# Mutating a nanobody against an FeS cluster biogenesis domain-containing protein

The target is an FeS cluster biogenesis domain-containing protein from Amylolactobacillus: MYLQLDQKTEDRIVEHFQKGDRLILTFEDGVGPYSQHAMIHMMVQFTVGIISADMPLDLYDKQMDSPLGPIYYKSESEDYLEEKMSLKFKEATSSYVLSSDSGMIDESVNFINFKDKK

The starting nanobody, numbered sequentially like the target: QVQLVESGGGLVQAGGSLRLSCAASGFTKRIKFMGWYRQAPGKEREFVAAIGKIGGRTYYADSVKGRFTISRDNAKNTVYLQMNSLKPEDTAVYYCAVNTVLRRIDQNGYDYWGQGTQVTVSS

All structures here are computer models, and every outcome is predicted from them rather than measured.

## Step 1: valine in place of Ile105, asparagine in place of Gly109

This CDR3 pair ranks far higher than the starting design and becomes the running best. The binder's Val105 lies against target Met42 and Val44, as isoleucine did, and adds a backbone-to-backbone hydrogen bond with Met42. Asn109 only grazes target Glu107, where glycine had no lasting contact.

Elsewhere, binder Tyr59 gains a hydrogen bond to the backbone of target Met43, Leu102 reaches target Val44, and Arg104 meets target Met42. The smaller valine may let the loop settle closer, though neither mutation is tested alone.

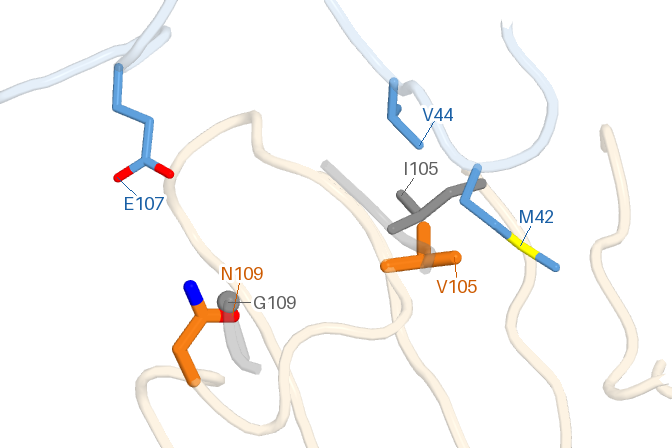
Valine in place of Ile105 and asparagine in place of Gly109 near target Met42, Val44 and Glu107, with old side chains gray, new ones orange and target residues blue. Throughout, dashed lines are the polar contacts of just the one model drawn; a bond that most other predictions lack is treated as absent in the text.

## Step 2: serine in place of Arg57

The serine variant ranks lower, so arginine stays. In the running best, this CDR2 arginine brushes target Glu28, Ile40, His41 and Met43, while serine makes equally faint contact with target Asp29 and Met39. The clearer losses are indirect: binder Lys53 gives up its salt bridge to target Asp79, and Arg104 leaves target Met42. The long side chain may help position its neighbors.

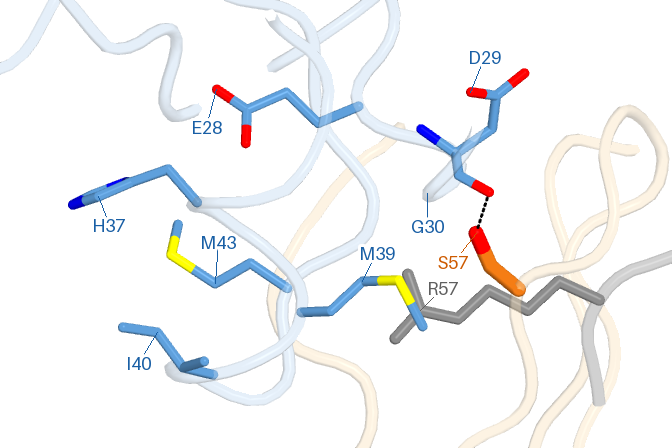
Serine in place of Arg57, with target residues including Glu28, Asp29, Met39 and Met43.

## Step 3: arginine in place of Lys53, phenylalanine in place of Tyr59 and Leu102, glutamate in place of Asp106

Together these rank far lower and are dropped. Arg53 keeps lysine's contacts with target Asp79 and Tyr80. Phe59, lacking the hydroxyl, loses the hydrogen bond to target Met43 and moves to Met39. Phe102 retains most of leucine's partners but not target Val44, and binder Glu106 no longer rests on target Met42. The whole pose shifts, and the blame cannot be assigned to one mutation.

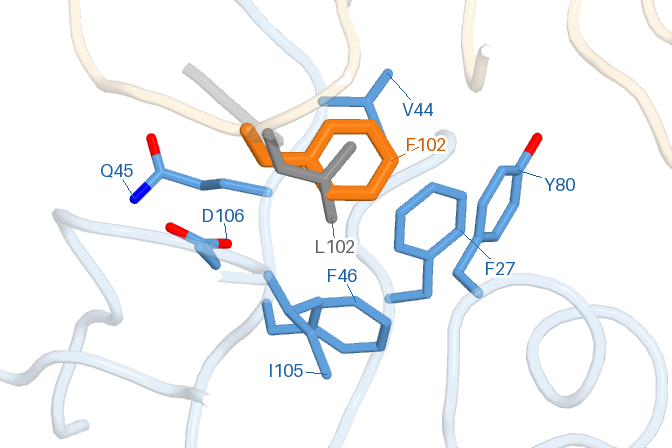
Phenylalanine in place of Leu102, among target Phe27, Val44, Phe46 and Tyr80.

## Step 4: threonine in place of Ile54, isoleucine in place of Val101

The pair ranks far below the running best. In CDR2, Ile54 nestles against target Phe27, Glu76, Ser77, Asp79 and Tyr80, whereas threonine offers only a hydrogen bond to Asp79. In CDR3, Ile101 keeps target Met104 but loses target Asp106. Putting a small polar residue beside two aromatic rings plausibly costs hydrophobic burial, although position 101 may also contribute.

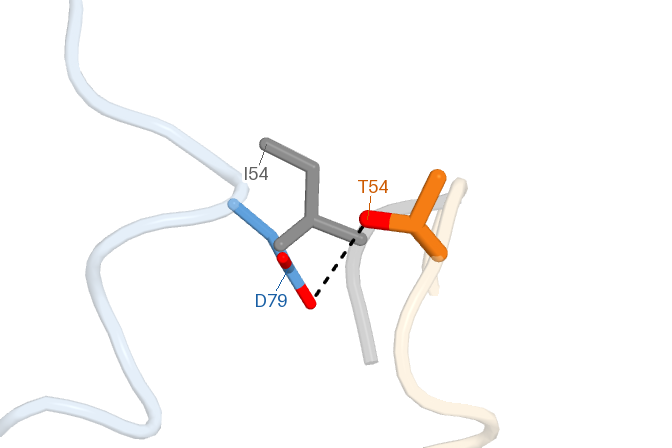
Threonine in place of Ile54 beside target Asp79, with the old binder laid onto the new pose.

## Step 5: asparagine in place of Asp111

This single mutation ranks higher and joins Val105 and Asn109 in the running best. Neither residue at this CDR3 position touches the target consistently, so the contacts do not explain the gain. Removing a negative charge might suit a site lined with acidic target residues such as Asp106 and Glu107.

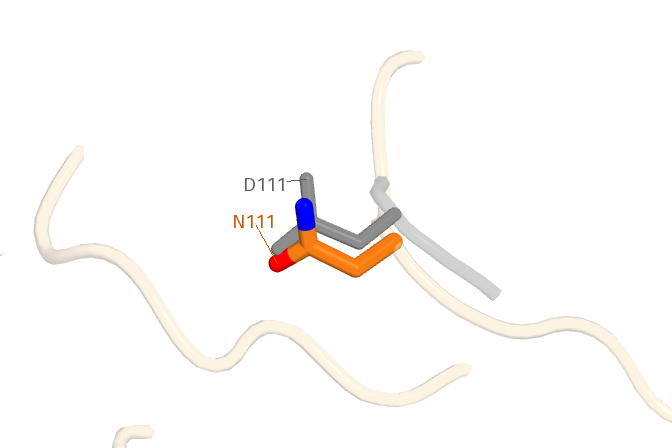
Asparagine in place of Asp111, with no target residue close enough to draw.

## Step 6: histidine in place of Arg104

Histidine ranks far lower, and arginine is kept. Both CDR3 residues lie against target Met43, and histidine even adds a hydrogen bond to the backbone of target Met42, so the contacts give no reason for the drop. Histidine is shorter and mostly neutral, which suggests that arginine's reach or positive charge matters.

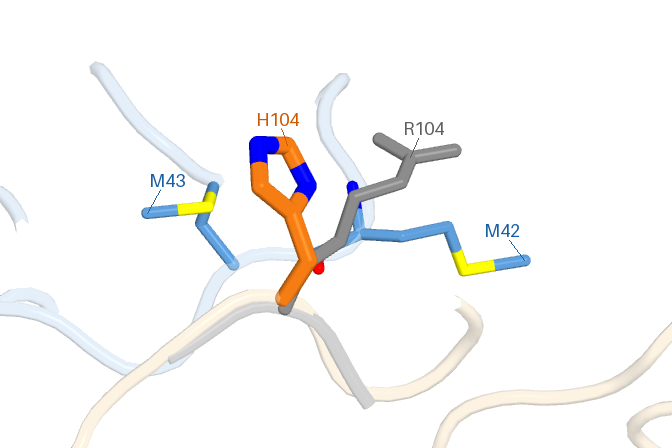
Histidine in place of Arg104, next to target Met42 and Met43.

## Step 7: serine in place of Lys29, tyrosine in place of Phe33, valine in place of Gly52, leucine in place of Thr100

The combination ranks about level with the running best and is not adopted. Gly52 only skims target Tyr80, while Val52 fills space against target Phe27 and Val44. Tyr33 keeps phenylalanine's contact with target Val44, and position 100 stays peripheral.

In CDR1, Ser29 loses lysine's hydrogen bond to the backbone of target Ser102. Binder Arg30 now touches Ser102 but gives up its bonds to the target backbone at Asp79 and Leu81. Gains and losses may cancel.

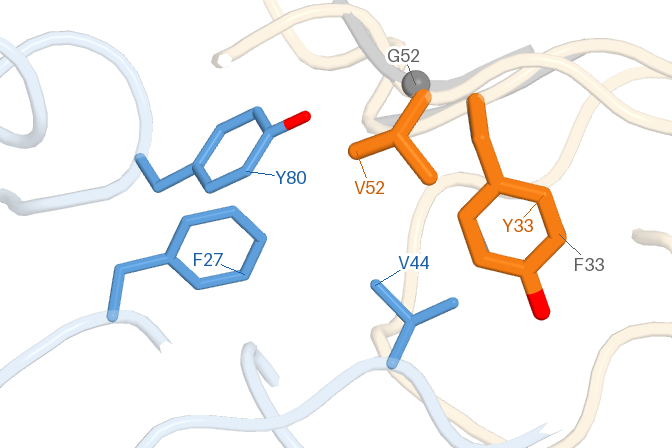
Valine in place of Gly52 and tyrosine in place of Phe33, near target Phe27, Val44 and Tyr80.

## Step 8: arginine in place of Lys29, leucine in place of Ile54, isoleucine in place of Val101, tyrosine in place of Asn109

This set ranks far lower and is discarded. Arg29 trades target Ser102 for Gly103 and Met104. Leu54 holds target Phe27, Ser77 and Tyr80 but loses Glu76 and Asp79, and Tyr109 finds no stable partner. Ile101 again loses target Asp106. Its presence in step 4 as well makes it a suspect, without isolating it.

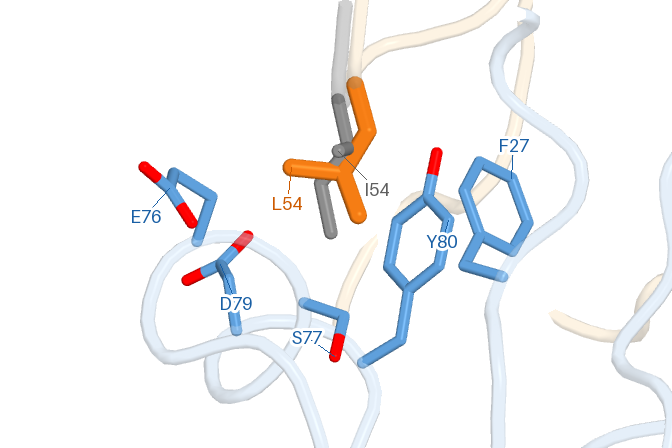
Leucine in place of Ile54, with target Phe27, Glu76, Ser77, Asp79 and Tyr80.

## Step 9: histidine in place of Val101, isoleucine in place of Arg103

With these two mutations the design ranks far lower. It cannot be placed reliably on the target, so only the old contacts are informative. Val101 sits on target Met104 and Asp106, while Arg103 pairs its backbone with target Val44 and forms a salt bridge to target Glu107. Isoleucine cannot supply that charge, and histidine may be too bulky for valine's spot.

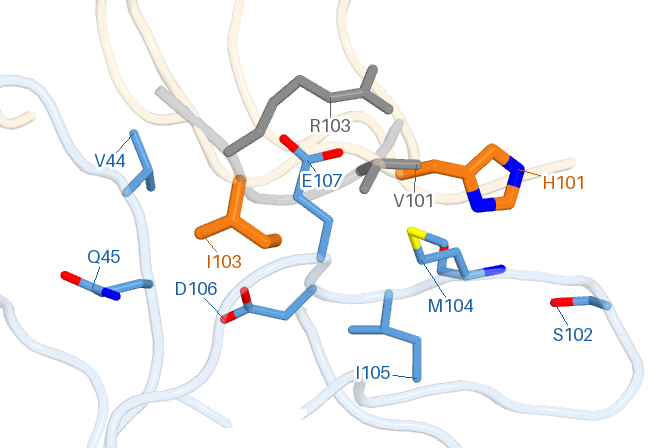
Isoleucine in place of Arg103 and histidine in place of Val101, laid onto the earlier pose near target Val44, Met104 and Glu107.

## Step 10: glycine in place of Asp106

Removing this binder side chain leaves the design ranked far lower. The aspartate leans on target Met42, and glycine makes no lasting contact. New interactions elsewhere, including a salt bridge from binder Arg30 to target Asp79, do not compensate. Glycine may also make CDR3 more flexible and so more costly to hold in its bound shape.

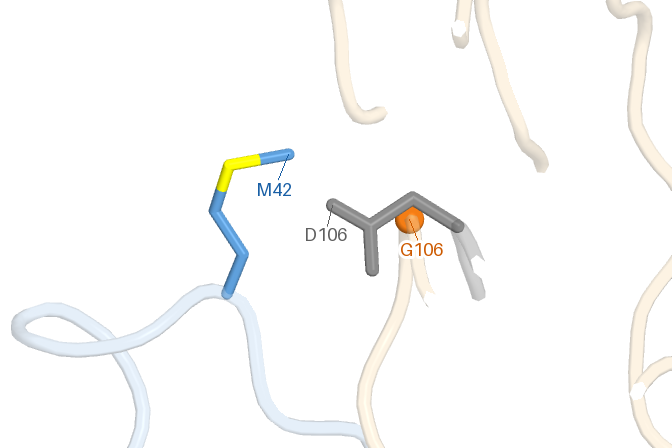
Glycine in place of binder Asp106, beside target Met42.

## Step 11: tyrosine in place of Phe33, glycine in place of Arg57

The running best ranks far above this variant. Tyr33 still touches target Val44. Arg57, as modeled in the current running best, lies along target Met39 and hydrogen bonds to the target backbone at Ala38, Met39 and His41. Glycine does none of this, and binder Arg103 also loses its backbone bond to target Val44. Step 2 supports the idea that losing Arg57 accounts for at least part of the drop.

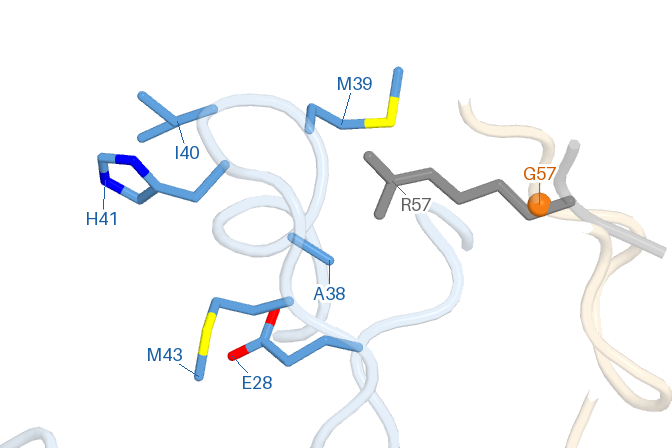
Glycine in place of Arg57, with target residues including Ala38, Met39 and His41.

## Step 12: lysine in place of Leu102

Lysine ranks far lower and yields no trustworthy pose. Binder Leu102 sits among target Phe27, Val44, Phe46 and Tyr80, while its backbone bonds to target Ile105 and Glu107. Burying a charged amine in that greasy pocket would mean stripping away its water, a likely reason for the result.

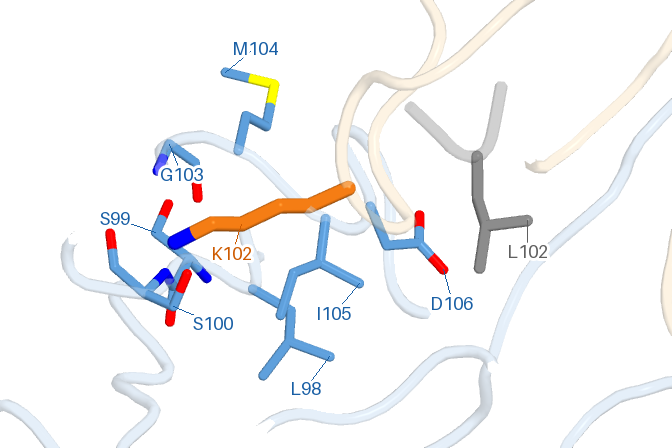
Lysine in place of Leu102, laid onto the earlier pose near target Leu98, Met104, Ile105 and Asp106.

## Step 13: tyrosine in place of Phe33, aspartate in place of Asn108

This pair also ranks far lower, although the contacts explain little. Tyr33 keeps target Val44, position 108 has no regular partner before or after, and binder Val101 loses target Asp106. Tyr33 was part of the level result in step 7, so the added negative charge may be responsible, but the accompanying mutations there could have masked a cost of tyrosine.

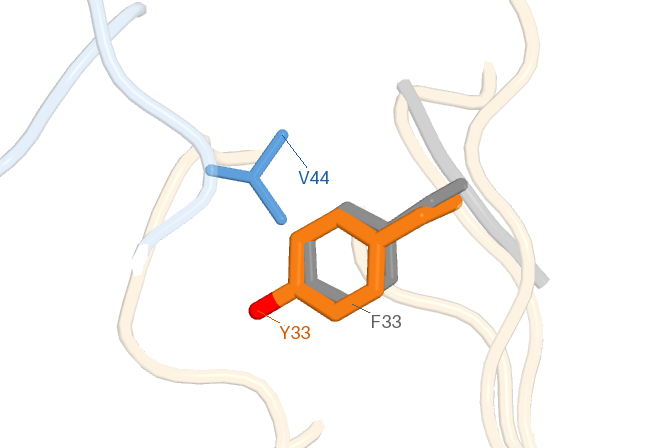
Tyrosine in place of Phe33, beside target Val44.

## Step 14: glutamine in place of Lys32, threonine in place of Lys53, valine in place of Tyr59 and Asp106

These mutations rank far lower, with no dependable model of the complex. In the running best, Lys32 and Lys53 both press against target Tyr80 and bond to it through their backbones. Tyr59 covers target Met42 and Val44, and binder Asp106 also touches Met42. Disturbing both patches at once may be too much, but the individual costs are unknown.

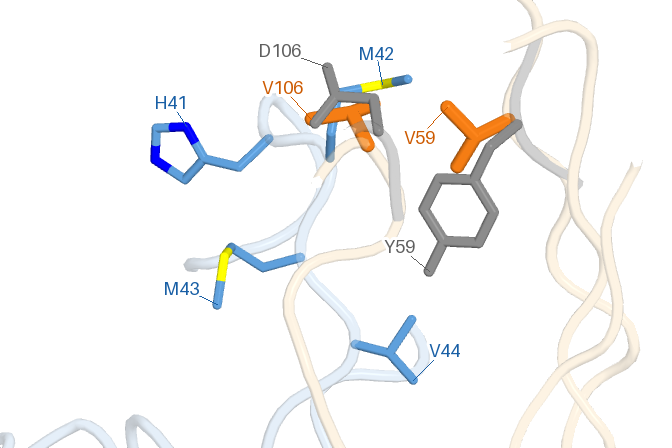
Valine in place of binder Tyr59 and Asp106, laid onto the earlier pose near target His41, Met42, Met43 and Val44.

## Step 15: valine in place of Gly52 and Thr100, leucine in place of Ile54, glycine in place of Asn108

The design ranks higher, and all four mutations are kept. Val52 again reaches target Phe27 and Val44, and Leu54 preserves isoleucine's contacts except target Asp79. Val100 only brushes target Met104 and Ile105, and Gly108 has no consistent partner.

The gain comes even though binder Arg30 loses its bonds to the target backbone and Lys53 stops leaning on target Tyr80. Extra hydrophobic burial by Val52 is an attractive explanation, but step 7 included it without improving, so the credit belongs to the combination.

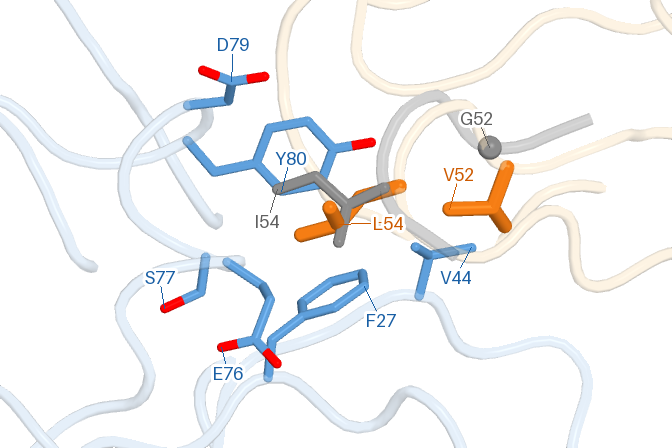
Leucine in place of Ile54 and valine in place of Gly52, with target residues including Phe27, Val44 and Tyr80.

## What this target wants from a binder

The design from step 15 is the overall best, combining its mutations with those of steps 1 and 5. It ranks far higher than the start and has a confidently predicted interface.

Final sequence: QVQLVESGGGLVQAGGSLRLSCAASGFTKRIKFMGWYRQAPGKEREFVAAIVKLGGRTYYADSVKGRFTISRDNAKNTVYLQMNSLKPEDTAVYYCAVNVVLRRVDQGNYNYWGQGTQVTVSS

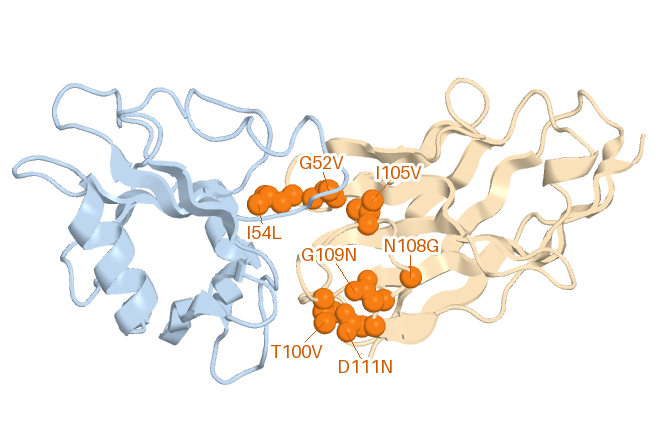
The final complex, with the target pale blue, the binder pale orange and side chains that differ from the start as orange spheres.

The predictions favor aliphatic side chains against the target's Phe27, Val44, Phe46 and Tyr80. Binder Leu102 is central, with Val52 and isoleucine or leucine at 54 alongside, and Lys32 resting on target Tyr80.

Around target Met42 and Met43, they favor the binder's Tyr59, Arg104, Val105 and Asp106, with a long Arg57 reaching target Met39. CDR3 backbone hydrogen bonds at 102, 103 and 105 tie the loop down, and Arg103 supplies a positive partner for target Glu107.

Single mutations argue against lysine at binder position 102, histidine at 104, glycine at 106 and serine at 57. With less certainty, since they come from combined mutations, the predictions also discourage a polar residue at 54, enlarging Val101, replacing Tyr59 or Arg103, and adding negative charge near the end of CDR3.